# Side-chain swaps in a minibinder against a DUF427 protein

The starting design is a 94-residue helical minibinder that rests its second helix, part of its third and a loop against a DUF427 domain-containing protein from Aurantimonadaceae.

Starting binder: MIEEIYEILLRLFKLLDELLKDSKDPQVPDQFDSIYDLFEEDEDSIPEAAEYFAEFSDFLRDAVGIKFSEEIERLLAELRRRVEEYRRAEAASQ

Target: MSQTPAIRIEPEPRAVQILFHDAVIGSTKRALKLIEGSREPVYYIPREDVEMAFFQDSDRTTTCPHKGEARYWSISAEGYAAENAVWSYEQPKEAARAIAGHLAFYPDKVRIAVAEDR

A model of the two together, with the target as the first chain:
Amino acid sequence: MSQTPAIRIEPEPRAVQILFHDAVIGSTKRALKLIEGSREPVYYIPREDVEMAFFQDSDRTTTCPHKGEARYWSISAEGYAAENAVWSYEQPKEAARAIAGHLAFYPDKVRIAVAEDR
Amino acid sequence: MIEEIYEILLRLFKLLDELLKDSKDPQVPDQFDSIYDLFEEDEDSIPEAAEYFAEFSDFLRDAVGIKFSEEIERLLAELRRRVEEYRRAEAASQ
Repeated sequence: MSQTPAIRIEPEPRAVQILFHDAVIGSTKRALKLIEGSREPVYYIPREDVEMAFFQDSDRTTTCPHKGEARYWSISAEGYAAENAVWSYEQPKEAARAIAGHLAFYPDKVRIAVAEDR
Repeated sequence: MIEEIYEILLRLFKLLDELLKDSKDPQVPDQFDSIYDLFEEDEDSIPEAAEYFAEFSDFLRDAVGIKFSEEIERLLAELRRRVEEYRRAEAASQ
């Protein structure tokens, strides 16, 4: 009765682009939105739709009780760099299974552009 | 021991909820809310929630750059000590 689902993961049918300065580092029509409580949604982009060549491995990890362990990457492109700008739950727990194989981005380090419906 | 951990965590959640409400780091609310959900599941989850909270607090301080008040730092230190005591007592009973 008083319990609300902790995590909701919904498809985003509109096209989503990830831009880092002048580089398009990701483009997809298969993004997912992860919604937790009343906080802002987080977009998760399929790894196959992201140009991983821009990314450098990071030692940073974080652990979420509901999603599991996140690993991080930095971005290096166009003579610019942003440390720990990308994360992924590569082996997510059950509640977050849908974001397996997806990457999320810091909105203050990249530009996340969502297209309008046509 | 669990009651004491619970009371420390409850105070920390209240303080950090206010401190973090304007954070722009998306990992902050995701982790905060997930740890809070664990804390609410049952009594047996409280020591685990405390361990996640301690790790999360390190992330907040070291990666996000949040500056904690003296009260928050004292509570975090006490939380770690109580959780260590709980885990030692638990291991000794096995």

Binder D25, P26 and Q27 meet an aromatic patch formed by target Y72, W87 and Y106, while binder S34, I35, L38 and Y52 gather around target P65. Below, residues belong to the binder unless marked "target", and each candidate is compared with the parent, the best design so far. All structures and changes in binding come from computation, not experiment.

## 1. D30Q and A63Q

Q: D30 sits near the like-charged target E36, and A63 grazes target R60. What do D30Q and A63Q do?

A: The candidate ranks about level, so the parent stays. Q30 hydrogen-bonds to target K67 and Q63 to target N84, while S34 loses its bond to target E36. Gains and losses may cancel.

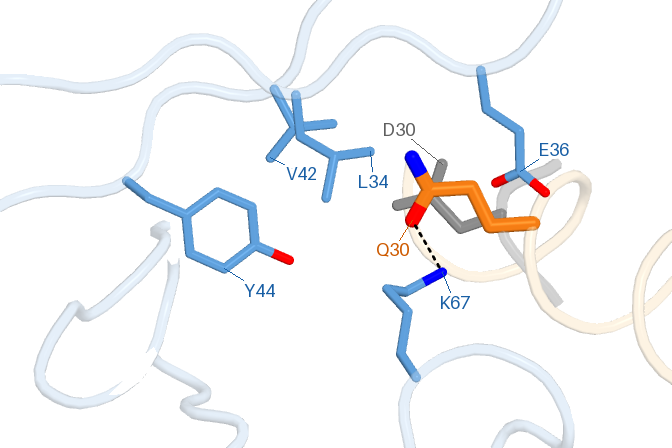
D30Q near target E36 and K67, with the old side chain gray, the new one orange and target residues blue. In every panel, a dashed line is a polar contact in that particular model; a bond that most other predictions lack is treated as absent in the text.

## 2. K14E, D37S and A63G

Q: K14, in helix 1, has no steady target contact, D37 leans on target H66, and A63 skims target R60. How do K14E, D37S and A63G fare?

A: Predicted affinity rises, and this becomes the parent. S37 only brushes target T4 and H66, while the G63 backbone hydrogen-bonds to target R60. That bond may help, but the swaps' contributions are not separated here.

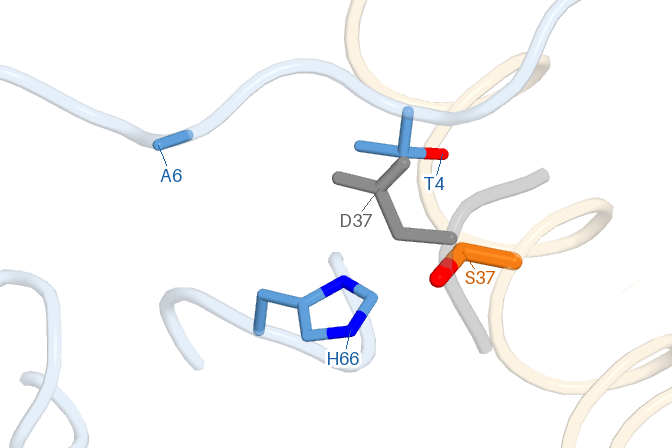
D37S beside target T4, A6 and H66.

## 3. D17R and S34L

Q: D17 lies off the interface, while S34 nestles against target P65 and hydrogen-bonds to target H66. What follows from D17R and S34L?

A: The candidate ranks far lower. The binder shifts, L34 meets target A6, and D25 leaves target Y106. Leucine probably cannot fill serine's tight, polar position, though D17R may contribute.

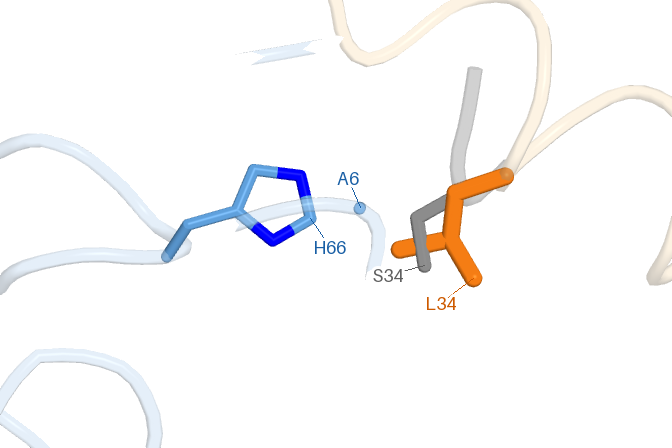
S34L with target A6 and H66, the old binder laid onto the new pose.

## 4. D33S, Y36I and F59T

Q: D33 forms a salt bridge with target R39, Y36 has no steady partner, and F59 covers target R60 and T62. What about D33S, Y36I and F59T?

A: Together they are computed to be strongly unfavorable, and no reliable binding arrangement emerges. Losing both a charge pair and aromatic packing is a plausible cause.

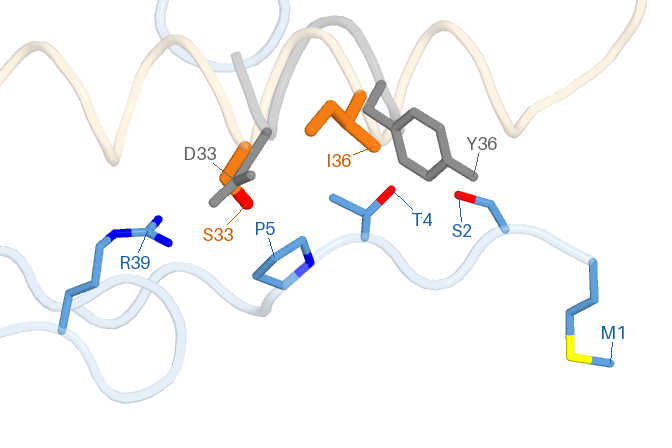
D33S and Y36I near target M1, S2 and R39.

## 5. F32L and Y36V

Q: Neither F32 nor Y36, both in helix 2, consistently touches the target. Do F32L and Y36V matter?

A: Predicted affinity falls steeply, and the binder's placement becomes uncertain. Target contacts do not explain this; the rings may support the binder's own fold.

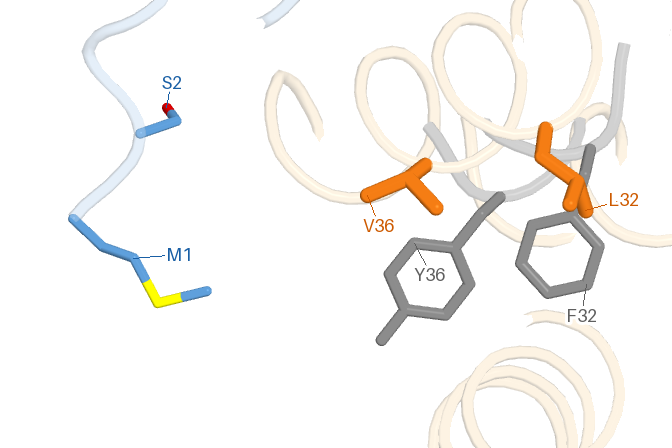
F32L and Y36V with target M1 and S2.

## 6. D17I and D25V

Q: D17 has no target partner, whereas loop residue D25 touches and hydrogen-bonds to target Y106. How do D17I and D25V rank?

A: They rank far lower, with no dependable pose. Valine's side chain cannot accept a hydrogen bond, making D25V the likelier cause.

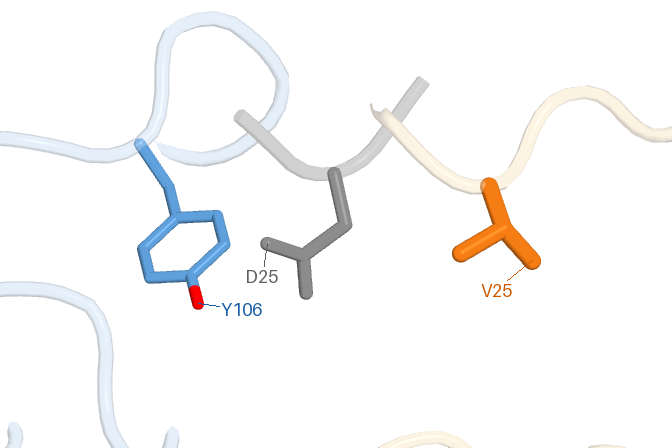
D25V beside target Y106, the variant laid onto the parent's pose.

## 7. A54L

Q: A54, in helix 3, makes no lasting target contact. What does A54L change?

A: Predicted binding is essentially unchanged, and the parent is kept. L54 also finds no partner, so its extra bulk presumably goes unused.

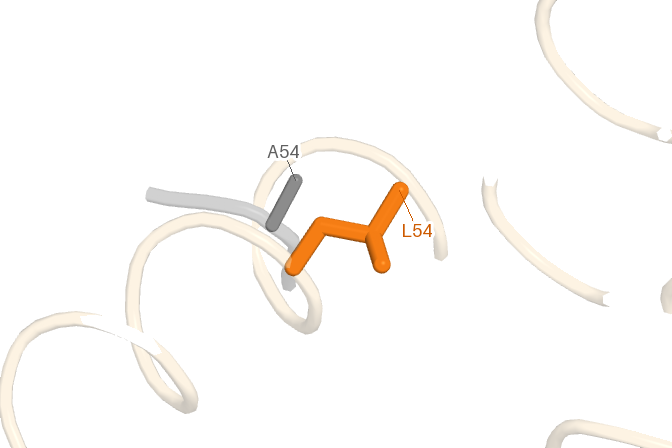
A54L, with no target residue close enough to draw.

## 8. D33I and S34Y

Q: D33 pairs with target R39, and S34 bonds to target H66. What happens with D33I and S34Y?

A: The pair is predicted to weaken binding greatly, and the complex cannot be modelled with confidence. Isoleucine removes a charge, and tyrosine probably crowds the target loop.

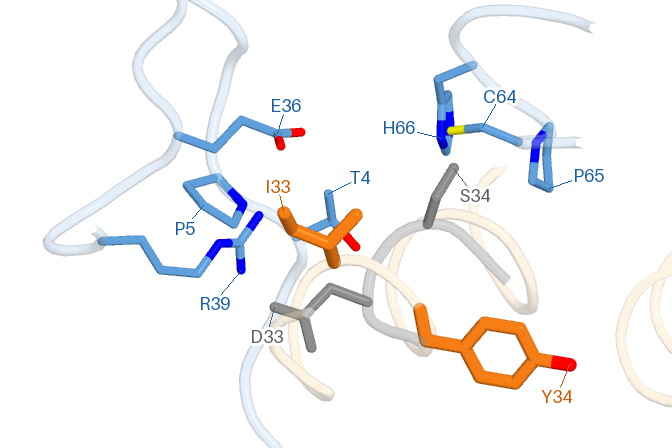
S34Y and D33I near target R39, P65 and H66, the variant laid onto the parent's pose.

## 9. G63E

Q: G63 hydrogen-bonds through its backbone to target R60. How does G63E compare?

A: It ranks lower. E63 forms a salt bridge with target R60, but the backbone bond goes, and Q27 loses contacts with target W87 and Y89. The new charge pair apparently does not repay those losses.

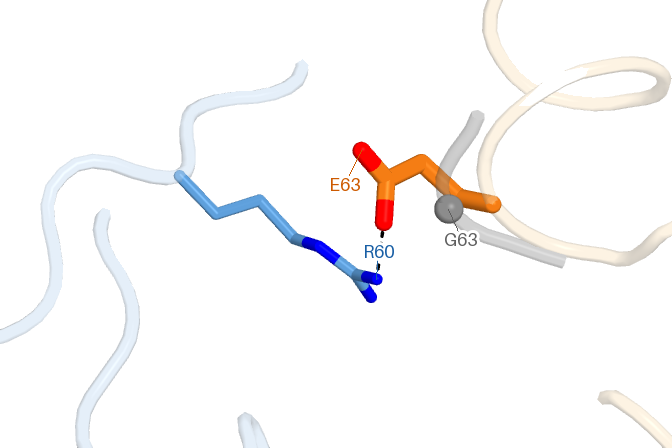
G63E beside target R60.

## 10. D25H

Q: D25 holds target Y106 through packing and a hydrogen bond. What does D25H do alone?

A: Predicted affinity falls sharply, leaving no trustworthy pose. Histidine can hydrogen-bond too, so aspartate's compact shape or charge probably matters.

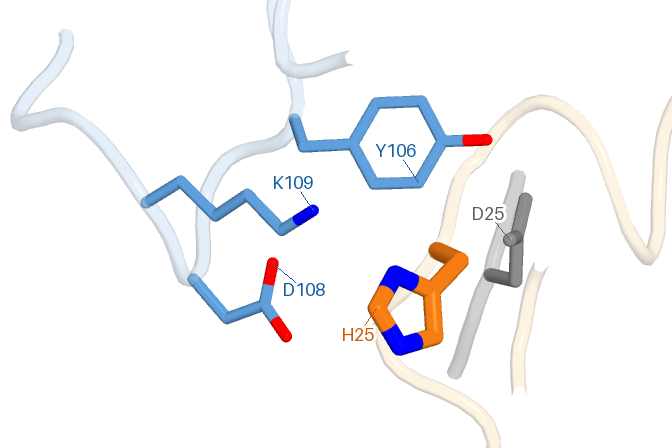
D25H near target Y106, D108 and K109.

## 11. Y36F

Q: Y36 lacks a steady target contact. What comes of Y36F, which removes only its hydroxyl?

A: The swap is computed to be highly unfavorable, and the docking becomes uncertain. The hydroxyl seems important, for reasons the contacts do not reveal.

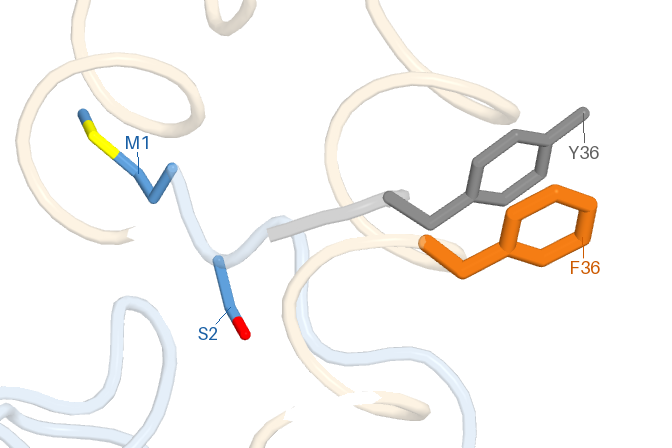
Y36F with target M1 and S2.

## 12. I35F

Q: I35 lies against target P65. How does I35F fare?

A: It ranks far below the parent, with no convincing placement. The phenyl ring may be too large for a space shared with L38 and Y52.

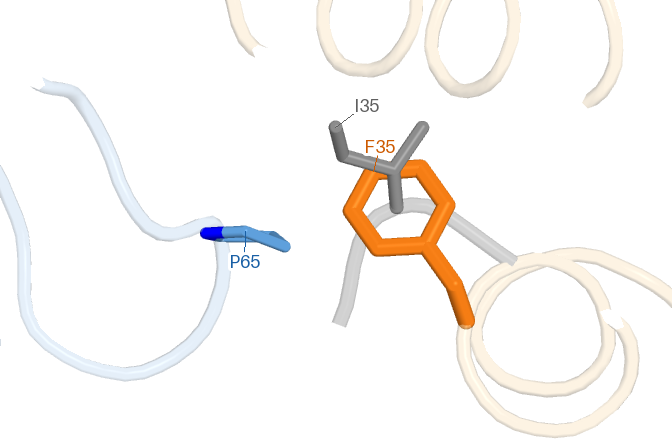
I35F beside target P65.

## 13. Y52E

Q: Y52 reaches from helix 3 onto target T63 and P65. What is the effect of Y52E?

A: It is predicted to weaken binding. The binder adopts a different pose, with E52 against target Q3. A carboxylate is probably a poor substitute for a ring covering proline.

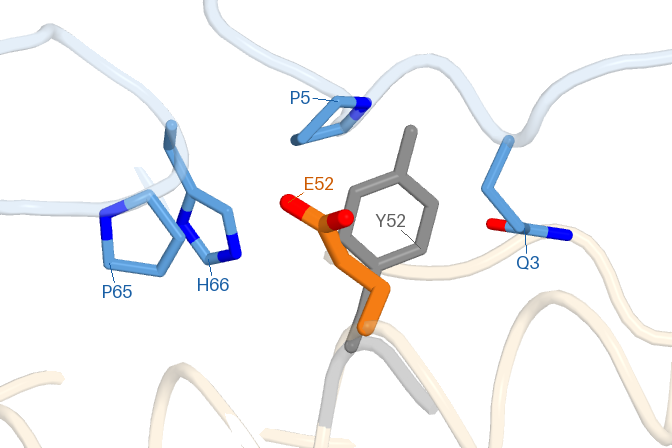
Y52E with target Q3, P65 and H66, the old binder laid onto the new pose.

## 14. Q27V and Y52L

Q: Q27 hydrogen-bonds to target Y72 and Y89 and rests on target W87, while Y52 covers target T63 and P65. What do Q27V and Y52L bring?

A: Predicted affinity falls a long way, and no pose is well defined. Valine lacks glutamine's reach and amide, and leucine lacks tyrosine's flat face; either loss could be responsible.

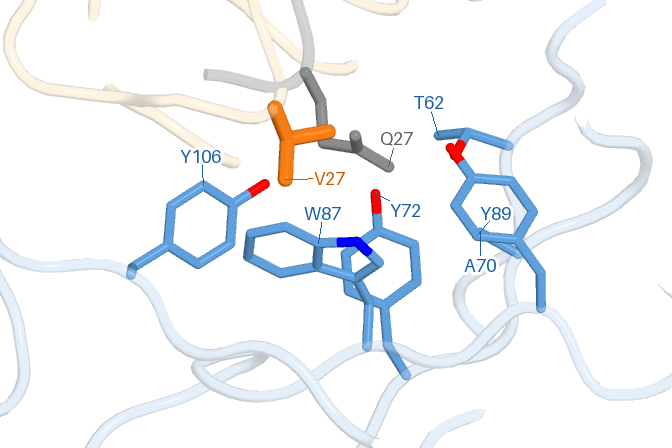
Q27V among target Y72, W87, Y89 and Y106.

## 15. D30L and F59Q

Q: D30 sits near target E36 and forms a salt bridge with target K67, while F59 lies across target R60 and T62. Where do D30L and F59Q rank?

A: They rank lower. L30 touches target E36 and R39, and Q59 keeps only target T62. The lost salt bridge and packing may outweigh any relief from charge repulsion.

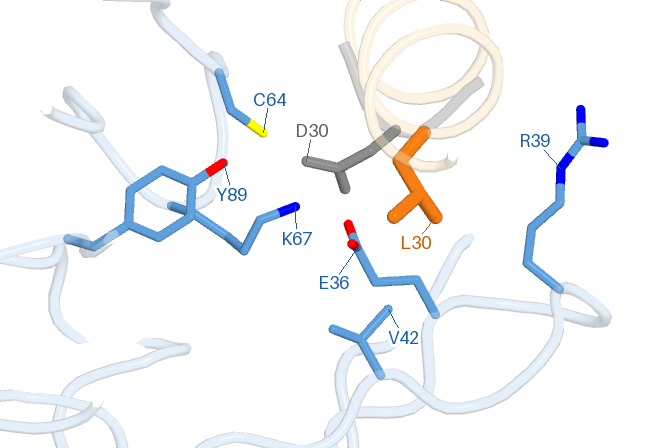
D30L near target E36, R39 and K67.

## 16. P29H and E55D

Q: P29 rests against target R39, and E55 hydrogen-bonds to target T63. What results from P29H and E55D?

A: The pair is predicted to strengthen binding greatly, and both swaps enter the parent. H29 adds a hydrogen bond to target R39, and Q27 gains contacts with target W87 and Y106. D55 lets go of the target, and Q31 loses its bond to target T62. H29 looks the likelier contributor, but neither swap is tested alone.

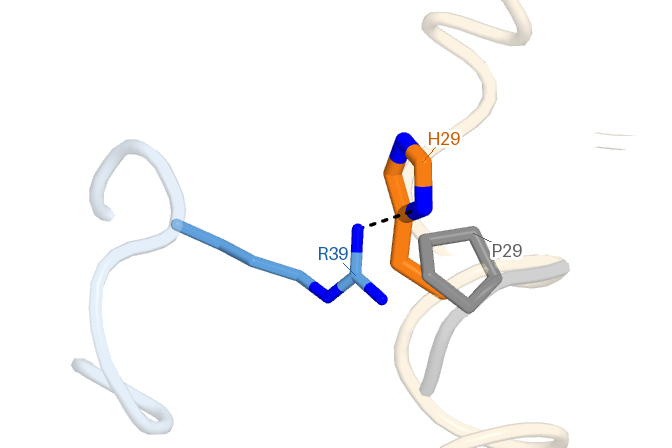
P29H beside target R39.

## 17. Q31I

Q: Q31 now touches target T62 without a hydrogen bond. What does Q31I do?

A: It is computed to be favorable and is carried forward. I31 contacts both target T62 and C64. Some neighboring bonds rearrange, but the likely benefit is nonpolar packing in place of an amide with no bonding partner on the target.

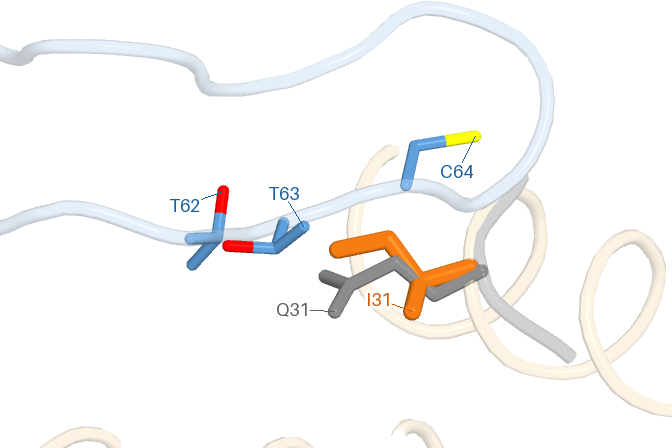
Q31I against target T62, T63 and C64.

## 18. Y36V and F59T

Q: Y36 now grazes target M1, and F59 still covers target R60 and T62. How do Y36V and F59T compare with the parent?

A: Predicted affinity falls. V36 has no steady contact, and T59 only skims target T61 and T62. Reduced packing at 59 may be responsible, but candidate 11 suggests that losing Y36 also matters.

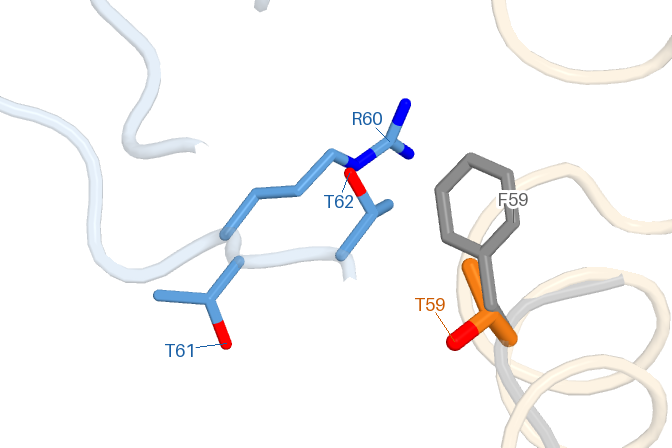
F59T near target R60, T61 and T62.

## The final design

Candidate 17 is the best overall and ranks far higher than the start. It carries K14E, P29H, Q31I, D37S, E55D and A63G.

Final binder: MIEEIYEILLRLFELLDELLKDSKDPQVHDIFDSIYSLFEEDEDSIPEAAEYFADFSDFLRDGVGIKFSEEIERLLAELRRRVEEYRRAEAASQ

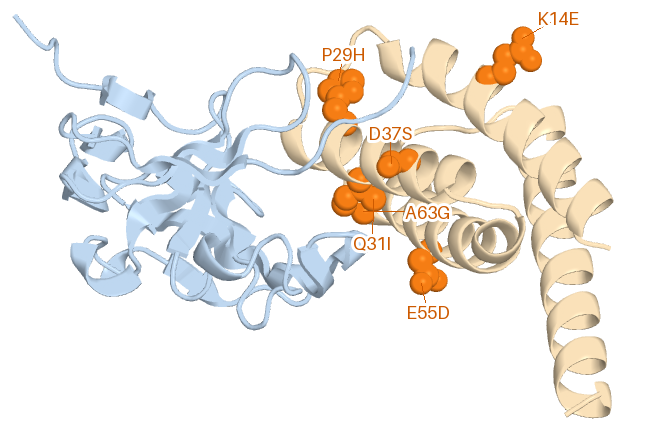
The final complex, with the target pale blue, the binder pale orange and side chains that differ from the start as orange spheres.

## What this target wants

At the target's aromatic patch, the predictions favor D25 bonding to target Y106, P26 packing alongside, and the long amide of Q27 reaching target Y72, W87 and Y89. Around target P65, they favor a small polar S34, aliphatic I35 and L38, and aromatic Y52, although P26 and L38 are never varied.

Along the target strand carrying T62, nonpolar I31 and aromatic F59 are preferred, with the G63 backbone meeting nearby target R60. Acidic D30 and D33 pair with target K67 and R39, respectively. H29, favored together with D55, stays against target R39, though its hydrogen bond is absent from the final model.

The predictions argue against extra bulk at 34 or 35, glutamate at 52 or 63, and replacing D25, Q27, D33 or F59, though several of these warnings rest on combined swaps. They also favor keeping Y36, and possibly F32, despite how little either touches the target.